The target was a GyrI-like domain-containing protein from Spirosoma, and the sequence used may represent a single domain of it. Its binding site lay where a helix met neighboring strands and loops. The binder was a helical minibinder of 63 residues.

Target sequence: MTTDAQVQPLTLVPKTIPPFTALVSSLRTTLKRLHECEPVMQALYGEAARLNLIINGPSQWHYTGASGDDNQEFQLDVVLPIQQTGAPSEVCSYKELPGFSCVSHVYTGPWTDMPAVYDRVFAQFYRDGYTEGNIVREIHTVVDMNDPAKCVTEVQVGIIR

Starting binder sequence: SAFSSLKSFIKKYGDEDDLEEAYEILRRQYGEDFTDEDSDKISQYEINFLQYYFYYKIIVVRN

Predicted complex (target, then binder):
């Protein structure tokens, strides 16, 4: 999609994300099969409602082992930050997510633009000389299903030294 | 407000049971005396959760 003549620069912000507690559900999938996450998200959100969990952070997707090859299998974690654990779940897991060193870009706009957003982010990531870690976190900071243009999504690309 | 947008969505596409479920969730998290006057106390993270929860349940699953 993006050519060299059309790749606009952006600023990647280094961050260190602290650990946090979450309700998590996971699947192995590919970029072509991301629709497979829909029932996983439904089960996760339904469980959080059933368990009366207090949501204290943005929902997020963690891609582990993804690449530019849209047929490459990777692990997708659907992650919902919570204040404290509750009763056990048969379909989800409680986890302590680790600290995470990353570079960050914040996008405002509809999720349909996210492939182009990722293209710009990774183009800048490599121009800035970072070495990619194994994890990308997609943070759904503001969700507005009535006005998708108001959605705010943060992309956090994990880095190594 | 973001909560007003959620209520409008549920009233338009969902049903009375969906709206009551939204209030039950909020009362469990913010107190049994929660009313619409407390809407500005609802965190953005809870709004995000509720928006996605009801969108998926009403539009994706029920259709």
């Amino acid at each position: 999609m993006t050519t060299d003549a059309q790749v606009q620069p952006l600023t990647l912000v280094p961050k260190t994300i602290p650990p946090f507690t979450a309700l998590v559900s996971s699947l192995r999938t590919t970029l072509k099969r991301l629709h497979e996450c829909e029932p996983v998200m439904q089960a996760l959100y339904g469980e959080a409602a059933r368990l009366n969990l207090i949501i204290n952070g943005p929902s997020q997707w963690h891609y582990t082992g993804a690449s530019g090859d849209d047929n490459q299998e990777f692990q997708l974690d659907v992650v919902l930050p919570i204040q404290q654990t509750g009763a056990p779940s048969e379909v989800c897991s409680y986890k302590e997510l680790p600290g995470f060193s990353c570079v960050s870009h914040v996008y405002t706009g509809p999720w349909t633009d996210m492939p182009a957003v990722y293209d710009r982010v990774f183009a800048q990531f490599y121009r800035d000389g970072y070495t990619e870690g194994n994890i990308v976190r997609e943070i759904h900071t503001v969700v507005d299903m009535n006005d998708p243009a108001k959605c705010v999504t943060e992309v956090q690309v994990g880095i190594i030294r | 407000s973001a909560f007003s947008s959620l209520k409008s969505f549920i009233k338009k596409y969902g049903d009375e049971d969906d709206l009551e479920e939204a209030y039950e969730i909020l009362r469990r998290q913010y107190g049994e005396d929660f009313t619409d006057e407390d809407s500005d106390k609802i965190s953005q993270y809870e709004i995000n959760f509720l928006q996605y929860y009801f969108y998926y349940k009403i539009i994706v699953v029920r259709n």

The binder's third helix supplied most of the starting interface, facing the target's helix around Met41 to Ala49, its loop around Ile55 to Pro58, and its segment from His140 to Asn146. Each trial made substitutions in the incumbent, the best binder so far, and was compared with it. All structures and changes in binding described here were computational predictions, not observations.

## Trial 1: positions 6 and 53

Leu6Lys + Tyr53Lys was computed to be strongly unfavorable. Leu6, in the first helix, had made no stable contact with the target, whereas Tyr53, in the third, had rested against target Gly46. A flat ring can cover the surface that a glycine leaves exposed, which a flexible, charged lysine may do poorly. The variant could not be placed reliably on the target, however, so this remained an inference. The starting design stayed the incumbent.

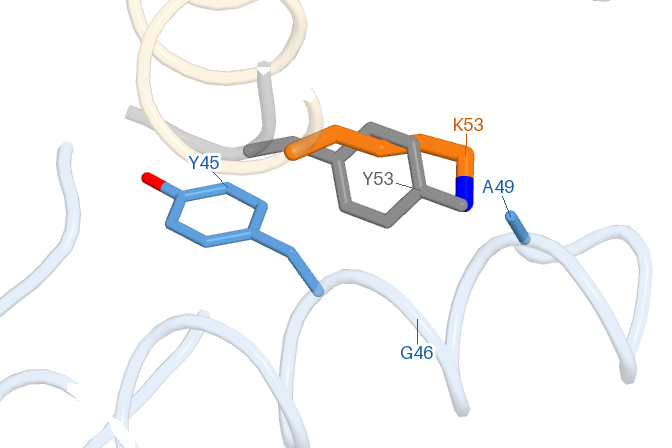
Tyr53Lys near target Tyr45, Gly46 and Ala49, with the old side chain in gray, the new one in orange and target residues in blue. Dashes in these pictures mark polar contacts in a single prediction; the description keeps to bonds found in a majority of the models.

## Trial 2: positions 45 and 49

Predicted affinity fell with Tyr45Arg + Phe49Tyr, and the pair was discarded. Binder Tyr45 had lain along target Asn56, Gly57 and Pro58, while Phe49 had touched target Tyr45, Ala49 and Ile55. Both substitutions made this face of the third helix more polar, which may have suited those surfaces poorly, but no dependable binding geometry emerged.

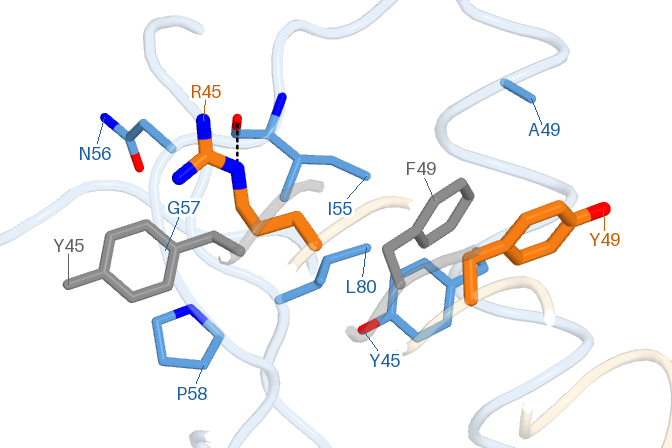
Tyr45Arg + Phe49Tyr, with target Tyr45, Ala49, Ile55 to Pro58, and Leu80.

## Trial 3: positions 28, 45 and 51

Arg28Lys + Tyr45Met + Gln51Gly lowered predicted affinity sharply and was not kept. Arg28, in the second helix, had only grazed target Ala49 and Asn52. Methionine removed the ring lying against the target's Gly57 and Pro58. Glycine, which also tends to destabilize helices, removed a side chain that had touched target Val143 and hydrogen-bonded to the Met145 backbone. With the variant's placement uncertain, these losses could not be separated.

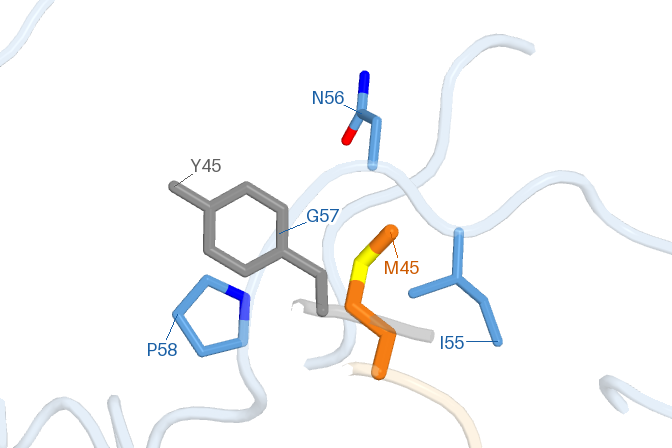
Tyr45Met beside target Ile55, Asn56, Gly57 and Pro58.

## Trial 4: positions 6 and 56

Leu6Val + Tyr56Ala was computed to be roughly neutral, leaving the incumbent in place. Position 6 still had no lasting target contact. Tyr56 had covered target Glu38, Pro39 and Gln42, of which alanine reached only Gln42. Meanwhile, binder Tyr52 gained contacts with target His140 and Val143, including a hydrogen bond to the histidine. The ring at position 56 thus appeared dispensable here, or its loss was offset.

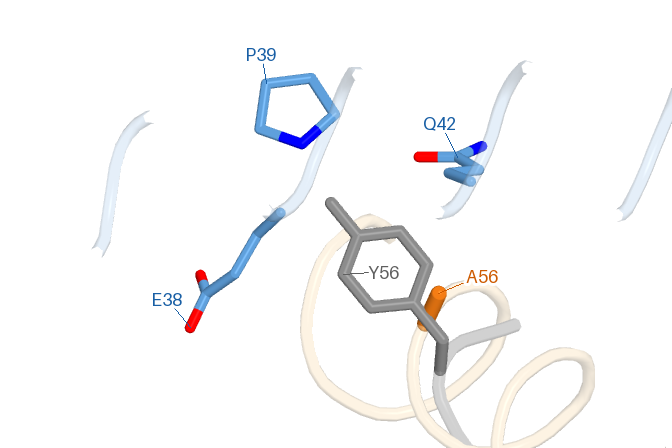
Tyr56Ala next to target Glu38, Pro39 and Gln42.

## Trial 5: positions 38, 52 and 61

Predicted affinity rose substantially with Asp38Asn + Tyr52Phe + Val61Glu, and this variant became the incumbent. Tyr52 had contacted target Met41 and Tyr45. Phenylalanine kept both and also reached Trp111, Val143 and Met145, suggesting that the ring settled more fully into a hydrophobic pocket without its hydroxyl. Binder Gln51, Tyr53 and Tyr56 gained packing too. Asn38, in a binder loop, made no persistent contact, and Glu61 only brushed target Gln42. Phe52 was therefore the likeliest contributor, although it was not tested alone.

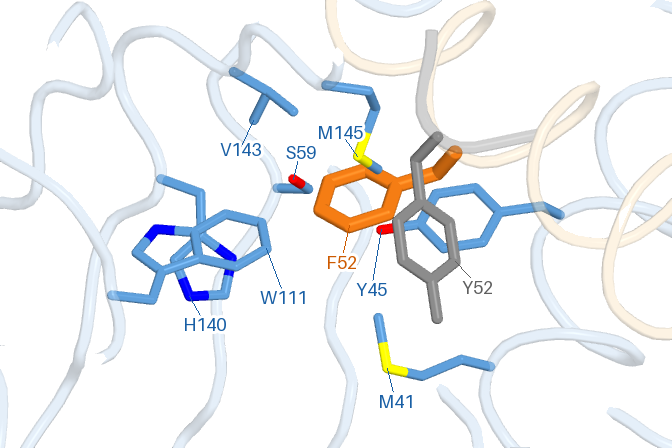
Tyr52Phe among target Met41, Tyr45, Ser59, Trp111, His140, Val143 and Met145.

## Trial 6: positions 9, 49 and 53

Phe9Leu + Phe49Leu + Tyr53Ser was computed to be highly unfavorable and was set aside. Leu9 preserved the contact with target Met145 and added Asn146. Phe49 had spanned target Tyr45, Ala48, Ala49, Ile55 and Leu80, but leucine retained only Tyr45 and Leu80. Ser53 exchanged packing on target Tyr45, Gly46 and Ala49 for hydrogen bonds to Gln42. Binder Arg28 also lost its hold on target Asn52. The new polar contacts apparently did not compensate for the reduced coverage of the target helix.

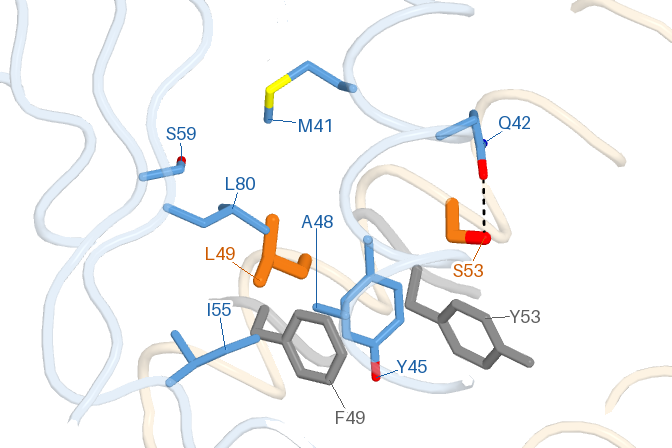
Phe49Leu + Tyr53Ser, with target Met41, Gln42, Tyr45, Ala48, Ile55, Ser59 and Leu80.

## Trial 7: positions 28, 48 and 61

Arg28Phe + Asn48Gln + Glu61Arg reduced predicted affinity, so the incumbent stood. Asn48 had hydrogen-bonded to the target backbone at His140, Thr141 and Val143. The longer glutamine bonded to the Ser59 and His140 backbone instead, and binder Gln51 lost its contacts with target Met145. Phe28 still touched target Asn52 but could not hydrogen-bond to it, and Arg61 had no regular partner. Backbone groups offer little flexibility, so the extra methylene at position 48 may have spoiled a precise fit.

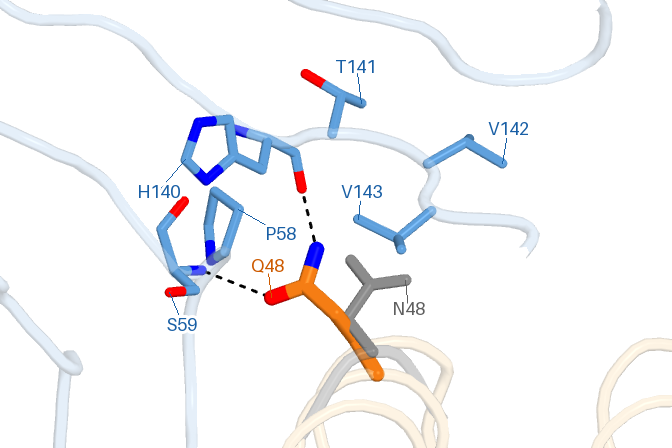
Asn48Gln near target Pro58, Ser59 and His140 to Val143.

## Trial 8: positions 48 and 53

The computed effect of Asn48Asp + Tyr53Phe was unfavorable, and neither substitution was retained. Aspartate matches asparagine in size but cannot donate hydrogen bonds through its side chain. It lost the bonds to the target backbone and kept only packing against Val143. The binder shifted on the target, and Phe53 left target Tyr45, Gly46 and Ala49 for glancing contacts with Glu38 and Gln42. Losing the amide plausibly released the helix, though the missing tyrosine hydroxyl could also have contributed.

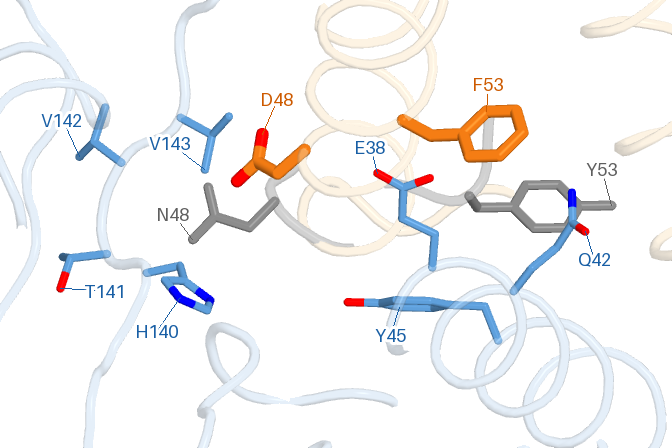
Asn48Asp + Tyr53Phe, with target Glu38, Gln42, Tyr45 and His140 to Val143.

## Trial 9: positions 44 and 49

With Gln44His + Phe49Val, predicted affinity dropped steeply, and the incumbent was unchanged. Gln44, in the third helix, had leaned on target Val142. Valine at position 49 was probably too short to fill the space between target Tyr45, Ile55 and Leu80, and its branching is also poorly suited to a helix. No reliable complex was obtained against which to check either effect.

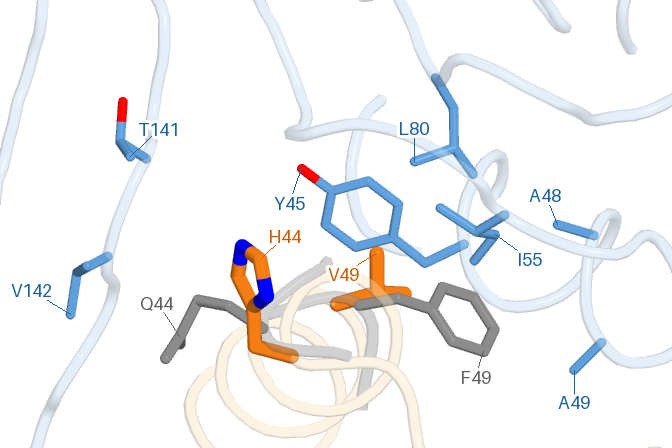
Gln44His + Phe49Val, with target Tyr45, Ala48, Ala49, Ile55, Leu80, Thr141 and Val142.

## Trial 10: positions 4 and 61

Ser4Glu + Glu61Ile caused a large fall in predicted affinity and was dropped. The variant had no well-defined position on the target. Ser4, near the start of the first helix, had lacked a stable partner, and Glu61, near the end of the third, had only skimmed target Gln42. These contacts did not explain the result.

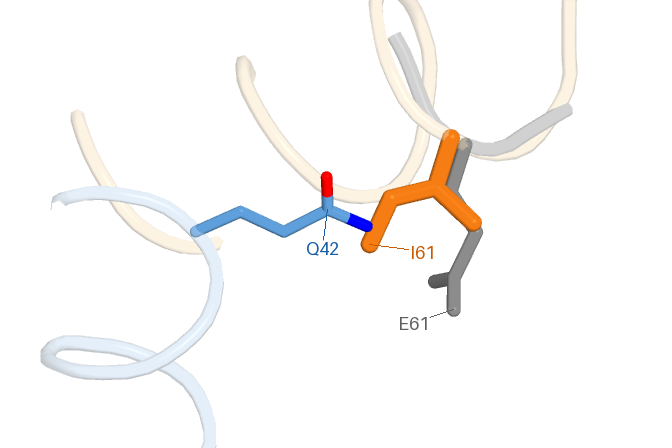
Glu61Ile near target Gln42, with the variant overlaid on the incumbent's pose.

## Trial 11: positions 46 and 51

Glu46Val + Gln51Thr was computed to be strongly favorable, and both substitutions entered the new incumbent. Val46, like the glutamate before it, lay only lightly against target Ile55, but it removed a charge beside that nonpolar side chain. Thr51 gave up glutamine's hydrogen bond to the target Met145 backbone and packed against both Val143 and Met145. Binder Gln29 gained a hydrogen bond to the target Ile55 backbone, and Phe52 reached target Ser59. The shorter side chains may have allowed closer seating, although their individual contributions were unresolved.

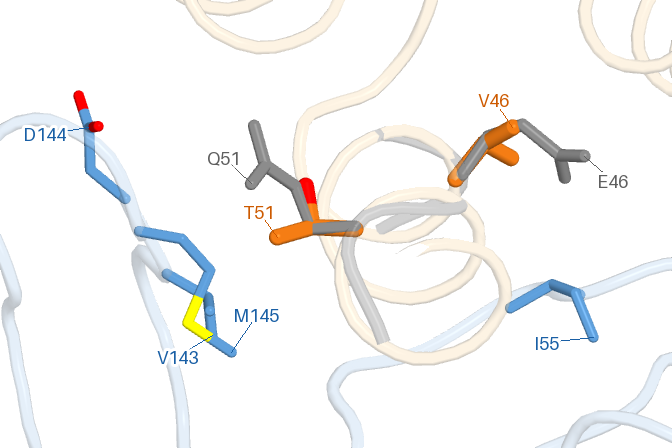
Glu46Val + Gln51Thr beside target Ile55, Val143, Asp144 and Met145.

## Trial 12: positions 44, 49 and 52

Predicted affinity fell heavily with Gln44Asp + Phe49Ile + Phe52Ser, which was rejected. Both phenylalanines had been deeply engaged, Phe49 around target Ile55 and Leu80, and Phe52 around Met41, Trp111 and Val143. Isoleucine and especially serine would be expected to leave these spaces underfilled, while Asp44 introduced charge where glutamine had met target Val142. The variant's binding mode was too uncertain to confirm this.

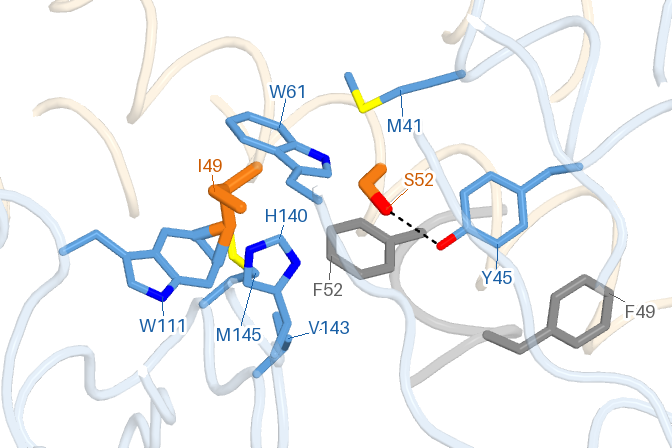
Phe49Ile + Phe52Ser, with target Met41, Tyr45, Trp61, Trp111, His140, Val143 and Met145.

## Trial 13: positions 9, 49 and 56

Phe9Tyr + Phe49Tyr + Tyr56Glu was computed to be markedly unfavorable and was not carried forward. Tyr9 lost the packing on target Met145 and scarcely reached Asn146. Tyr49 kept most of phenylalanine's contacts and hydrogen-bonded to the target backbone at Tyr45 and Ala49, so its role in the decline was unclear. Glu56 gave up packing on target Glu38, Met41 and Tyr45 and brought a negative charge close to Glu38. Since alanine had been tolerated there in an earlier design, repulsion was a plausible contributor.

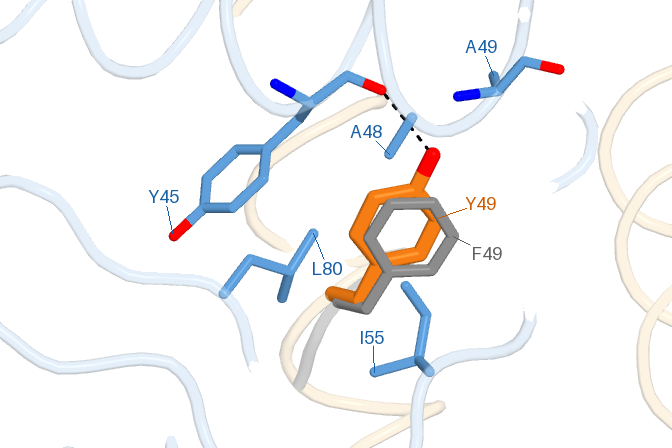
Phe49Tyr among target Tyr45, Ala48, Ala49, Ile55 and Leu80.

## Trial 14: positions 5 and 28

Ser5Gln + Arg28His left predicted affinity essentially unchanged, and the incumbent remained. Histidine reproduced arginine's hydrogen bond and packing with target Asn52. Gln5 lost the hydrogen bonds that Ser5 had made to target Asp144 and Asn146. Elsewhere, binder Phe9 and Phe49 lost some packing while Ile25 and Phe52 gained some. Neither original side chain seemed essential.

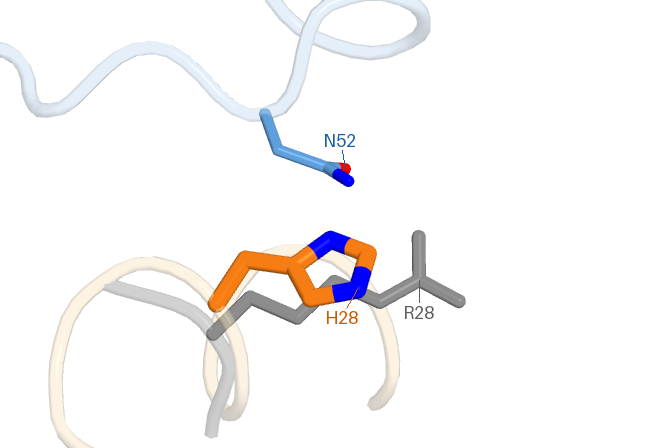
Arg28His beside target Asn52.

## Trial 15: positions 29, 49 and 52

A large loss of predicted affinity followed Gln29Tyr + Phe49Tyr + Phe52Ile, and the variant was discarded. Tyr29, in the second helix, packed on target Ala49 and Ile55 but lacked glutamine's hydrogen bonds to the Leu53 and Ile55 backbone. Tyr49 now contacted only target Tyr45. Ile52 kept target Met41, Trp111 and Val143 but lost Tyr45, Ser59, His140 and Met145, suggesting that hydrophobicity alone could not replace the breadth of a ring.

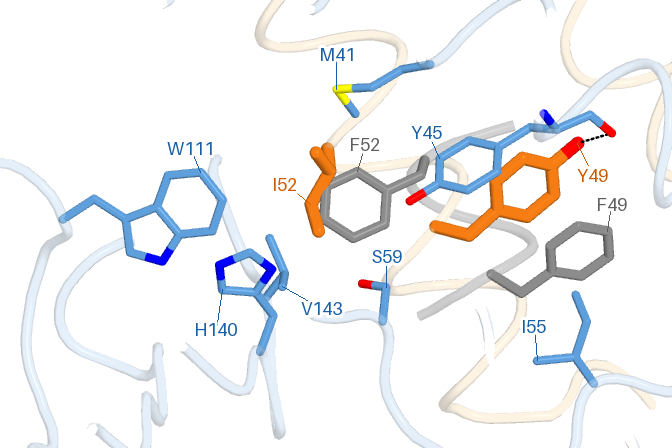
Phe49Tyr + Phe52Ile, with target Met41, Tyr45, Ile55, Ser59, Trp111, His140 and Val143.

## Trial 16: positions 48 and 51

Asn48Ser + Thr51Ile was computed to be very unfavorable and was not adopted. Ile51 touched target Val143 and Met145, as threonine had. Ser48 kept a hydrogen bond to the Val143 backbone but lost those to His140 and Thr141, and both it and binder Gln44 lost contact with target Val142. Serine's short reach was the more evident explanation, although isoleucine's added bulk could not be excluded.

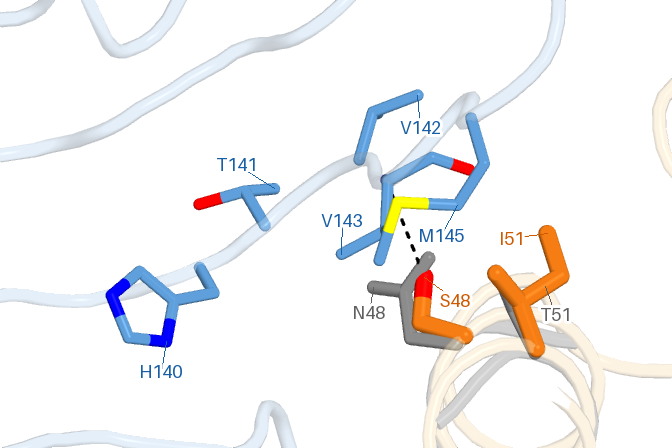
Asn48Ser + Thr51Ile along target His140 to Val143 and Met145.

## The resulting design and the target's preferences

The best design was that of trial 11, which carried Asp38Asn + Glu46Val + Gln51Thr + Tyr52Phe + Val61Glu. Its predicted affinity was far above that of the starting binder, and its interface was modelled with confidence.

Final binder sequence: SAFSSLKSFIKKYGDEDDLEEAYEILRRQYGEDFTDENSDKISQYVINFLTFYFYYKIIVERN

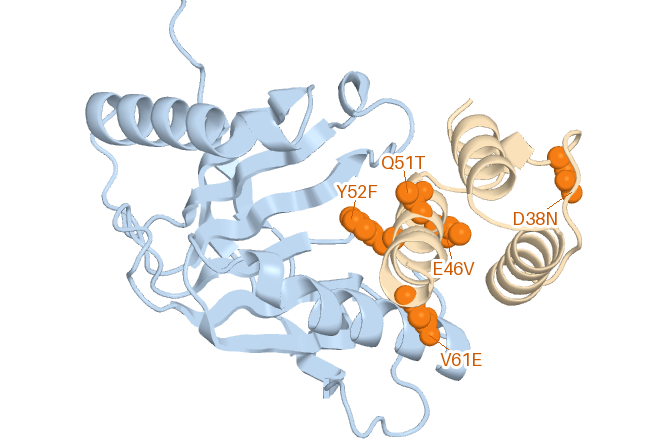
The whole final complex, with the target in pale blue, the binder in pale orange and side chains that differ from the start as orange spheres.

Because substitutions were always made in groups, the preferences at single positions were inferred. The predictions favored a third helix anchored by Phe49 against target Tyr45, Ile55 and Leu80, and by Phe52 in the pocket formed by target Met41, Tyr45, Trp111 and Val143. Beside these they favored Asn48, whose amide had the length and hydrogen-bonding pattern to engage the target backbone from His140 to Val143. Every variant that replaced Phe49, Phe52 or Asn48 had lower predicted affinity.

Around this core, the predictions favored tyrosines at binder positions 45 and 53, covering the target's Gly57 and Pro58 and its Gly46 and Ala49, respectively. They also favored the compact Val46 and Thr51 together, and retained Gln29 for its bonds to the backbone of the target's Leu53 and Ile55. Binder positions 5, 6, 28 and 56 tolerated some change, whereas Glu61, hydrogen-bonded to target Gln42 in the final model, could not be assumed free to vary. The changes to avoid, by these predictions, were shrinking either phenylalanine anchor, altering the length or charge of Asn48, and placing an acidic side chain near target Glu38.